# Fitting a nanobody to head decoration protein

Look first at a phenylalanine on a loop of our target, head decoration protein. Its aromatic ring belongs to a site that mixes greasy side chains with charged ones.

Here is the target: MPKQLMTTLGSLELDNLFAGSTADVVVGTVTLKEGKVYKHGTVLGYIDAEHKADIVDSTKSDGTERPYGILADTKDATSGDVIAEIYFTGEFNKAALTFGGTDTAETHQRVLREIGIFLSTNQKA

And here is our starting nanobody: QVQLVESGGGLVQAGDSLTLSCAASGRTSIIGAMGWFRQHPGKEREFVASILSPPEGTYYADSVKGRFTISRDDVKNMVYLQMNSLKPEDTAVYYCAASYSRLQMKSPSDANYWGQGTQVTVSS

Modelled complex:
Amino acid sequence: MPKQLMTTLGSLELDNLFAGSTADVVVGTVTLKEGKVYKHGTVLGYIDAEHKADIVDSTKSDGTERPYGILADTKDATSGDVIAEIYFTGEFNKAALTFGGTDTAETHQRVLREIGIFLSTNQKA
Amino acid sequence: QVQLVESGGGLVQAGDSLTLSCAASGRTSIIGAMGWFRQHPGKEREFVASILSPPEGTYYADSVKGRFTISRDDVKNMVYLQMNSLKPEDTAVYYCAASYSRLQMKSPSDANYWGQGTQVTVSS
């Protein structure tokens, strides 16, 4: 039985998070701050004082006003901090992303592009 | 709110090796790329090498490719430039630079933060 290829695909789920791409996808990890369920595709900022991530929100001043990465898998952190995989780079479907507060893709897309995260609209062919 | 401090410069002979270090402090989570530029007397700063964080891409000016190696220690917030086979033409002030972009730093205008510089002198 070949070990496999299928385990590689299982993490991408079927909701069109990726927009396809010429950009490489780099994965890392982060500690998600306790207090909520984080949906995959959440754009995360980094709380400098705590060394933890939370949903990006342009109204903040703790570091989460600026995007850090995109959450790879849904994680339930309601009962404590959770370590999670994040994407640091890649090309993503803007409609599949979740932002904090009243933020939108337009709020963050310039900074996301600067850090190697490119947003596009999923186009139906 | 990032501070960069270079060290490791000095006087060496042509053909020698030298390692430069750059310590980053402050709000280092916003750094997407770090690198080295150098400035010859009377000239503008020129690109030497850069490293992305993350991802772990490395880039070099043609004049140093194969001789210089940039590396990073994320735990210590350190970037190193290993300089081998040094030539008199490598004599310059070397500056550590950081950008909050994760794209390649190619010119001085891409840098958001600079160190104070460290002198490297290569005698013939």

Residues are numbered sequentially along each chain, without an antibody scheme, and every swap is in the binder. All structures, and all verdicts on binding, come from computation rather than measurement. Each trial begins from the best so far, the working design.

## Trial 1

We begin in CDR3 with Tyr100His/Ser101Arg/Arg102Met. The starting nanobody cannot be placed reliably, so its contacts are unknown. Should these swaps be made, recognition is predicted to deteriorate. The variant is also unplaced, leaving no structural explanation.

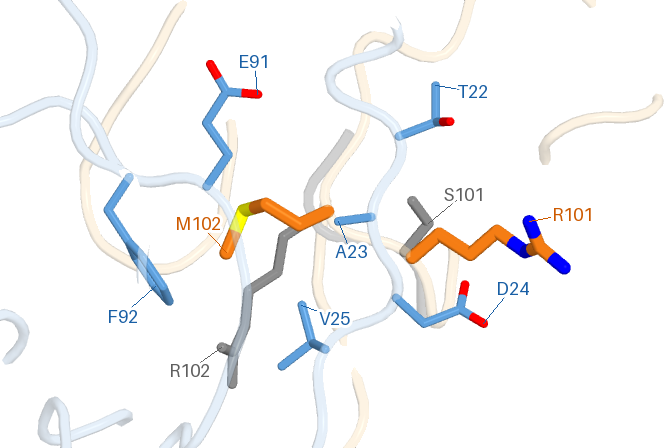
Arg102Met and Ser101Arg, old binder overlaid on the new pose, with old side chains gray, new ones orange, and target residues including Asp24 and Phe92 blue. Throughout, dashed lines are the polar contacts of just the one model drawn; the text counts only contacts that most of the models share.

## Trial 2

Pro54Ser changes a CDR2 proline whose partners are unknown. The computed call is unfavorable, and no dependable pose tells us why.

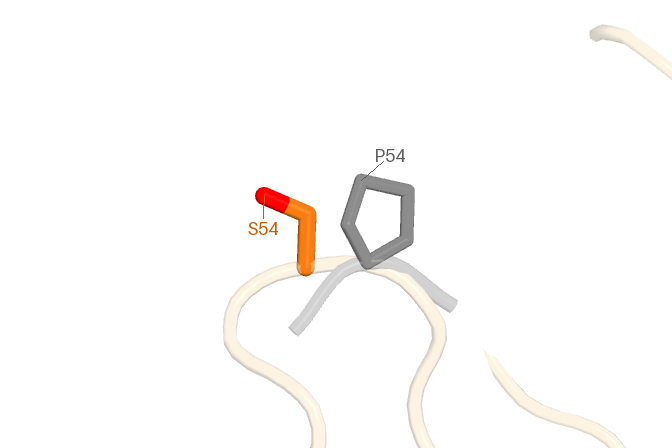
Pro54Ser, old binder overlaid on the new pose, with no target residue nearby.

## Trial 3

Tyr100Lys replaces a CDR3 ring, also without known contacts. Relative to the working design, it makes a far better predicted binder, and we keep it. A pose emerges with Lys100 near target Arg66. Like charges repel, so that contact doesn't explain the gain.

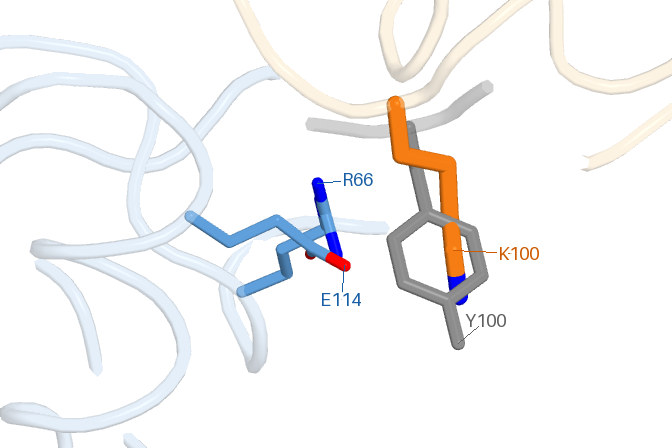
Tyr100Lys beside target Arg66 and Glu114.

## Trial 4

Now take Arg102Val. This CDR3 arginine lies against target Phe88 and Ile115 and hydrogen-bonds to the backbone of Tyr68 and Phe88. The predicted hold? Far looser, with no reliable pose. Valine probably lacks the reach, and its side chain cannot hydrogen-bond.

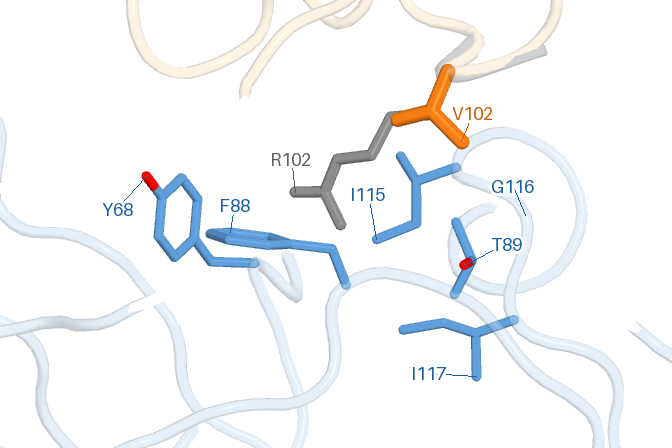
Arg102Val overlaid on the earlier pose, near target Tyr68, Phe88 and Ile115.

## Trial 5

Arg27Asp/Ser29His/Lys100Leu brings in CDR1. Arg27 engages target Glu65 and the Gly63 backbone, Ser29 meets target Tyr46 and Asp48, and Lys100 neighbors target Arg66. In this variant, the modelled interaction is greatly weakened. The pose becomes uncertain; an acid facing Glu65 may contribute.

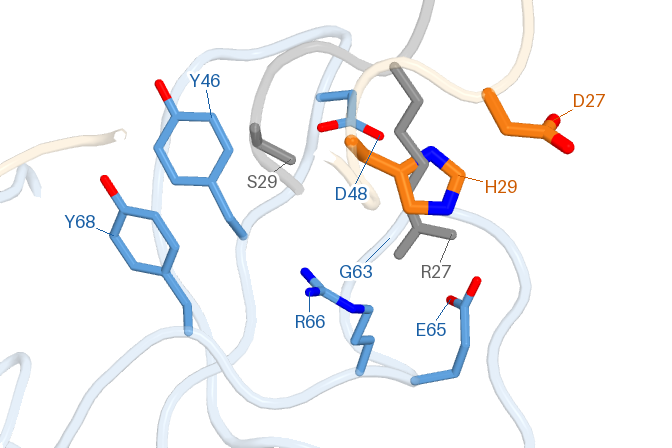
Ser29His and Arg27Asp near target Tyr46, Asp48 and Glu65.

## Trial 6

Consider Pro54Gly/Pro55Val/Gln104Arg. The prolines touch target Phe88 and Val26 respectively; Gln104 has no steady partner. After these swaps, the binder is predicted to hold far more tightly, and all three go forward.

The pose shifts. Val55 takes over against Phe88, while Gly54 and Arg104 make no lasting contact. Arg27 gains a salt bridge to target Asp48, and Lys100 one to target Glu114. Ser101 moves its hydrogen bond along the target backbone from Glu114 to Ile115, while Ser29 and Arg102 lose backbone-mediated bonds to target Asp48 and Tyr68. Removing rigid prolines may let CDR2 resettle, though no single swap can claim the credit.

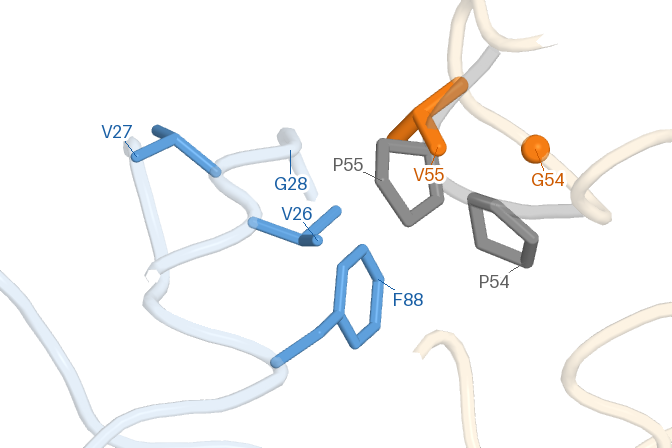
Pro55Val and Pro54Gly near target Val26 and Phe88, old binder overlaid on the new pose.

## Trial 7

In Ala33Ser/Gly54Pro/Arg102Tyr, only Arg102 starts with steady partners, target Val26 and Phe88. Make these swaps, and recognition is expected to deteriorate sharply. Pro54 and Tyr102 both meet Phe88, and Tyr102 adds packing and a backbone bond with target Ile115, against which Ser101 no longer rests. The new contacts apparently don't repay the disturbance.

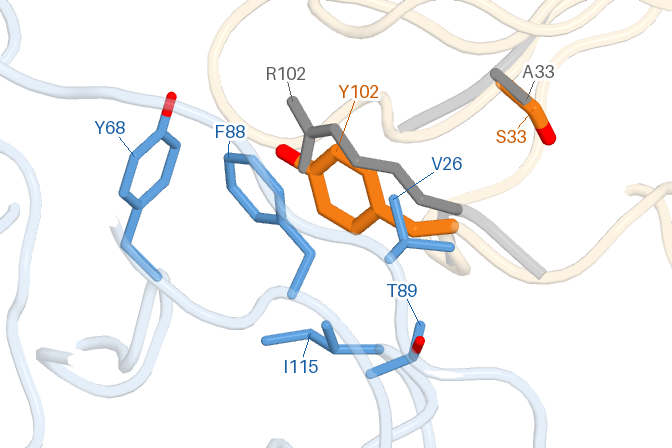
Arg102Tyr and Ala33Ser with target Val26, Phe88 and Ile115.

## Trial 8

Ser29Arg/Ile30Ser/Leu103Tyr alters three points of contact: Ser29 with target Tyr46 and Asp48, Ile30 with target Arg66, and Leu103 with target Thr89, Gly116 and Phe118. The computed call is strongly unfavorable. No clear pose survives, perhaps because the larger side chains crowd the interface.

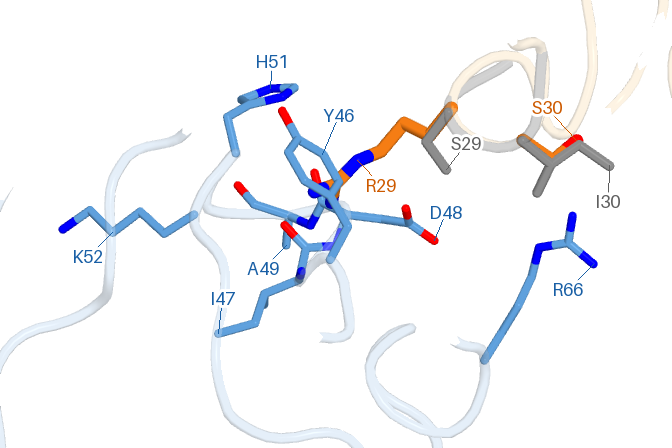
Ser29Arg and Ile30Ser overlaid on the earlier pose, near target Tyr46, Asp48 and Arg66.

## Trial 9

Next comes Ser29Phe/Ser101His/Arg102Ile. The serines hydrogen-bond to target Asp48 and the Ile115 backbone, while Arg102 covers target Val26 and Phe88. Against the working design, this is a far poorer predicted binder. Its placement is unresolved; bulky rings may not fit where serines did.

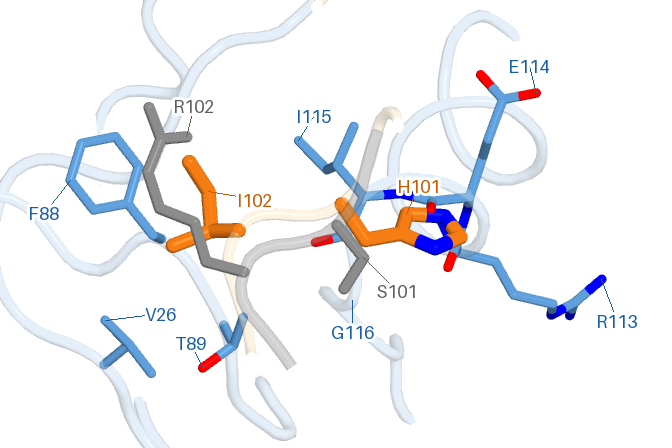
Ser101His and Arg102Ile overlaid on the earlier pose, near target Phe88 and Ile115.

## Trial 10

Ile30Asp/Val55Ile/Lys100Arg changes the residues meeting target Arg66, Phe88 and Glu114, respectively. The modelled grip? Much looser. Two swaps look conservative, but without a trustworthy pose or separate tests, we can't assign blame.

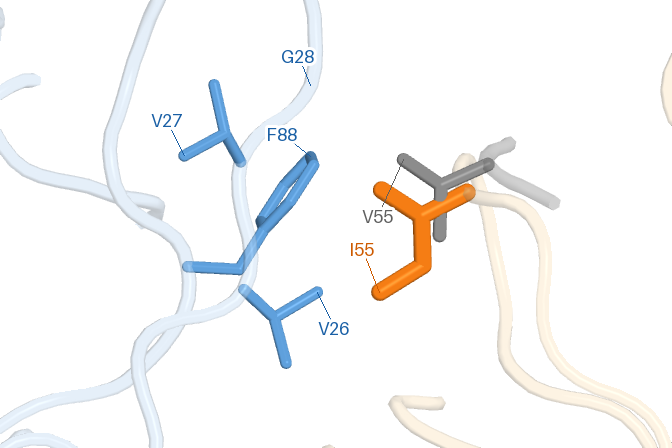
Val55Ile beside target Val26 and Phe88.

## Trial 11

Ser101Ala removes just a hydroxyl, from a residue that touches target Ile115 and bonds to its backbone. In this variant, the predicted interaction is greatly weakened. No pose is convincing, which suggests that this small hydrogen bond anchors CDR3.

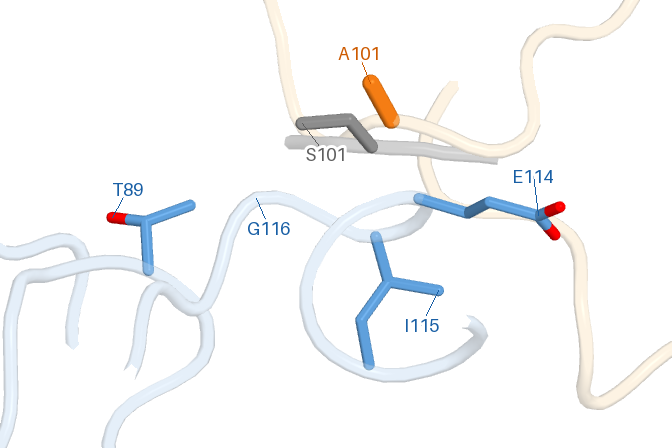
Ser101Ala beside target Glu114, Ile115 and Gly116.

## Trial 12

Arg27Lys keeps the charge of a residue that bridges target Asp48 and Glu65 and bonds to the Gly63 backbone. Afterward, the binder is expected to hold more loosely. Lysine only grazes the acids, and Ser29 slips off target Tyr46. Arginine's broad, forked tip probably serves several partners in a way lysine cannot.

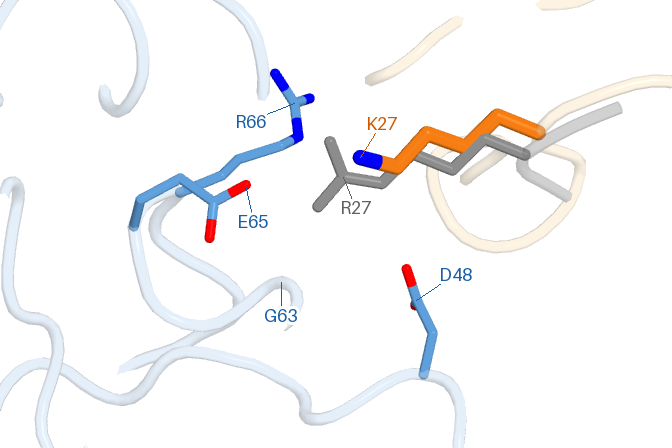
Arg27Lys with target Asp48, Gly63 and Glu65.

## Trial 13

Now Ser29Asp/Leu52Phe/Arg102Phe. Ser29 bonds to target Asp48, Leu52 brushes target Val26, and Arg102 rests on Val26 and Phe88. With these swaps, predicted recognition deteriorates steeply. The pose is uncertain, though repulsion between the new aspartate and Asp48 is plausible.

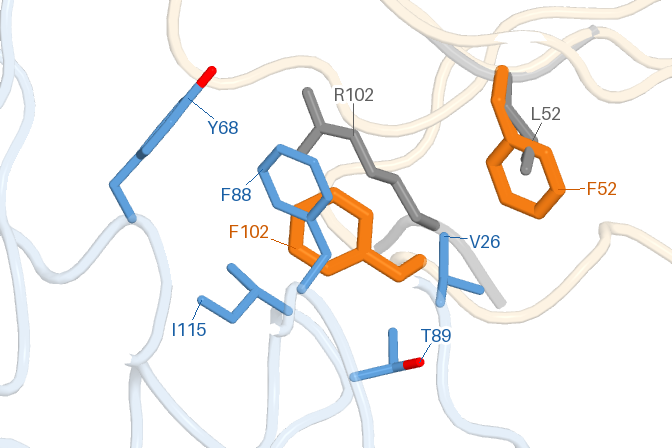
Arg102Phe and Leu52Phe overlaid on the earlier pose, near target Val26 and Phe88.

## Trial 14

Arg27Lys/Ile30Asp/Arg102His changes the partners of the target's acid pair, its Arg66, and its Val26 and Phe88. The computed verdict is heavily unfavorable. Asp30 gains a salt bridge to Arg66 and His102 keeps both neighbors, but Lys27 bridges only Asp48, and Leu103 leaves target Gly116 and Phe118. Those losses seem to outweigh the new bridge.

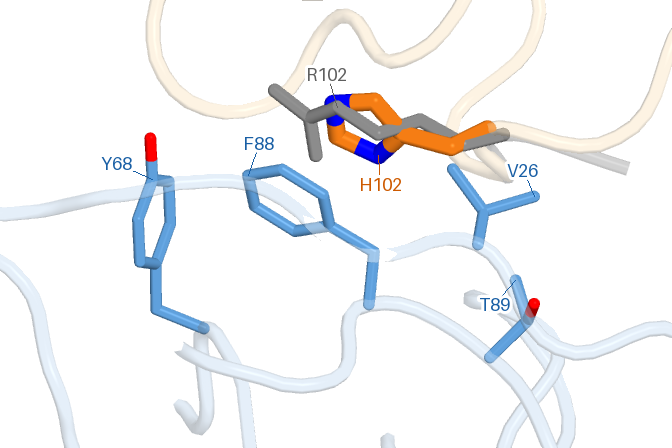
Arg102His near target Val26 and Phe88.

## Trial 15

Ala33Ser/Met34Ile/Lys100Tyr changes two CDR1 residues without steady contacts, plus the lysine that pairs with target Glu114 near Arg66. Relative to the working design, it makes a better predicted binder, and we carry it forward.

Ser33 and Ile34 still lack steady partners, while Tyr100 lies against target Arg66, Glu114 and Ile115. Broader packing without repulsion may repay the lost salt bridge. Yet lysine beat tyrosine in trial 3, so the preference may depend on the shifted pose, or the CDR1 swaps may supply the gain.

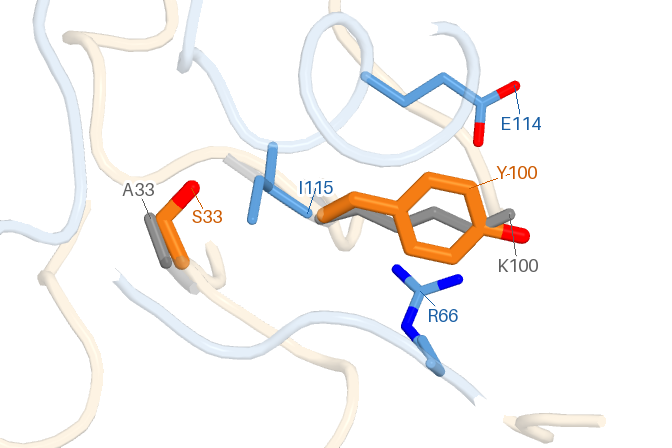
Lys100Tyr and Ala33Ser with target Arg66, Glu114 and Ile115.

## Trial 16

Tyr100Arg/Ser101Thr/Arg102Leu rewrites the stretch touching target Arg66, Glu114, Ile115, Val26 and Phe88. The expected hold? Far looser, with no settled pose. Repulsion from Arg66, crowding at Ile115 or a shorter reach toward Phe88 could each contribute.

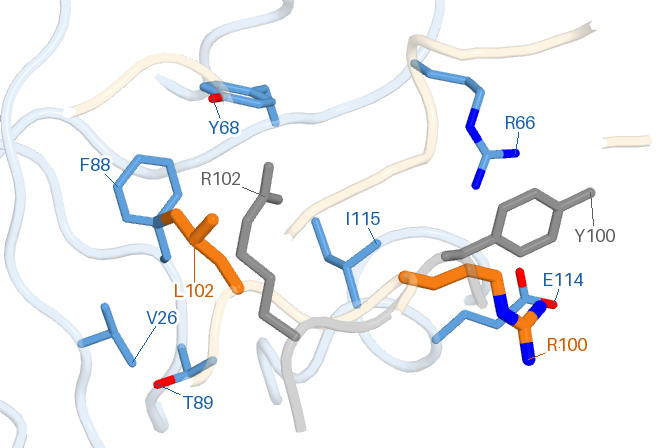
Arg102Leu and Tyr100Arg with target Arg66, Phe88 and Glu114.

## Trial 17

Leu103Asn puts an amide where leucine rests on target Thr89, Gly116 and Phe118. After this swap, the binder is predicted to hold much more loosely. It cannot be placed reliably. The side chains are similar in size, so lost hydrophobic packing is the likely cause.

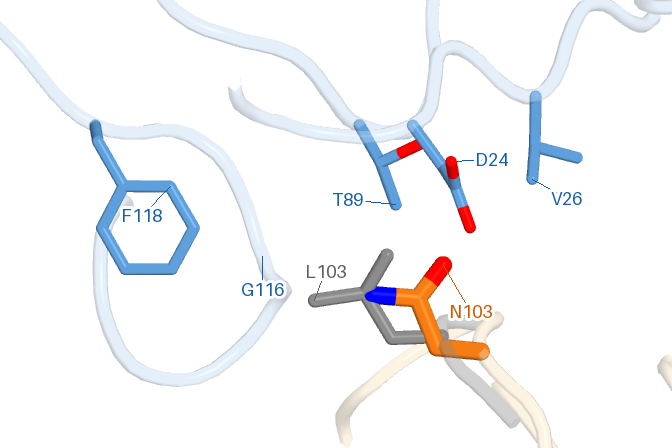
Leu103Asn overlaid on the earlier pose, near target Thr89, Gly116 and Phe118.

## What this target wants

The best design comes from trial 15: QVQLVESGGGLVQAGDSLTLSCAASGRTSIIGSIGWFRQHPGKEREFVASILSGVEGTYYADSVKGRFTISRDDVKNMVYLQMNSLKPEDTAVYYCAASYSRLRMKSPSDANYWGQGTQVTVSS

It carries Ala33Ser/Met34Ile/Pro54Gly/Pro55Val/Gln104Arg, with position 100 back at tyrosine. Its interface is confidently modelled, and its predicted binding is far better than at the start.

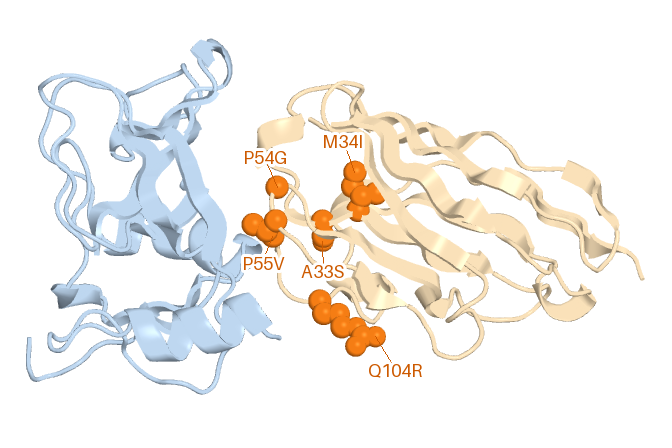
The final complex, target pale blue and binder pale orange, with side chains that differ from the start as orange spheres.

So what do the predictions favor? Single swaps speak most clearly: arginine at binder position 27 for target Asp48 and Glu65, serine at 101 for the Ile115 backbone, arginine's long side chain at 102 beside Phe88, and hydrophobic leucine at 103 against Phe118.

Combined swaps suggest, less firmly, a small hydroxyl at 29, isoleucine at 30, and glycine and valine at 54 and 55. In that setting, tyrosine at 100 suits the target's Arg66, Glu114 and Ile115.

The predictions argue against lysine at 27, losing the hydroxyl at 101, shortening 102 and making 103 polar, and more tentatively against adding bulk at 29 or 101.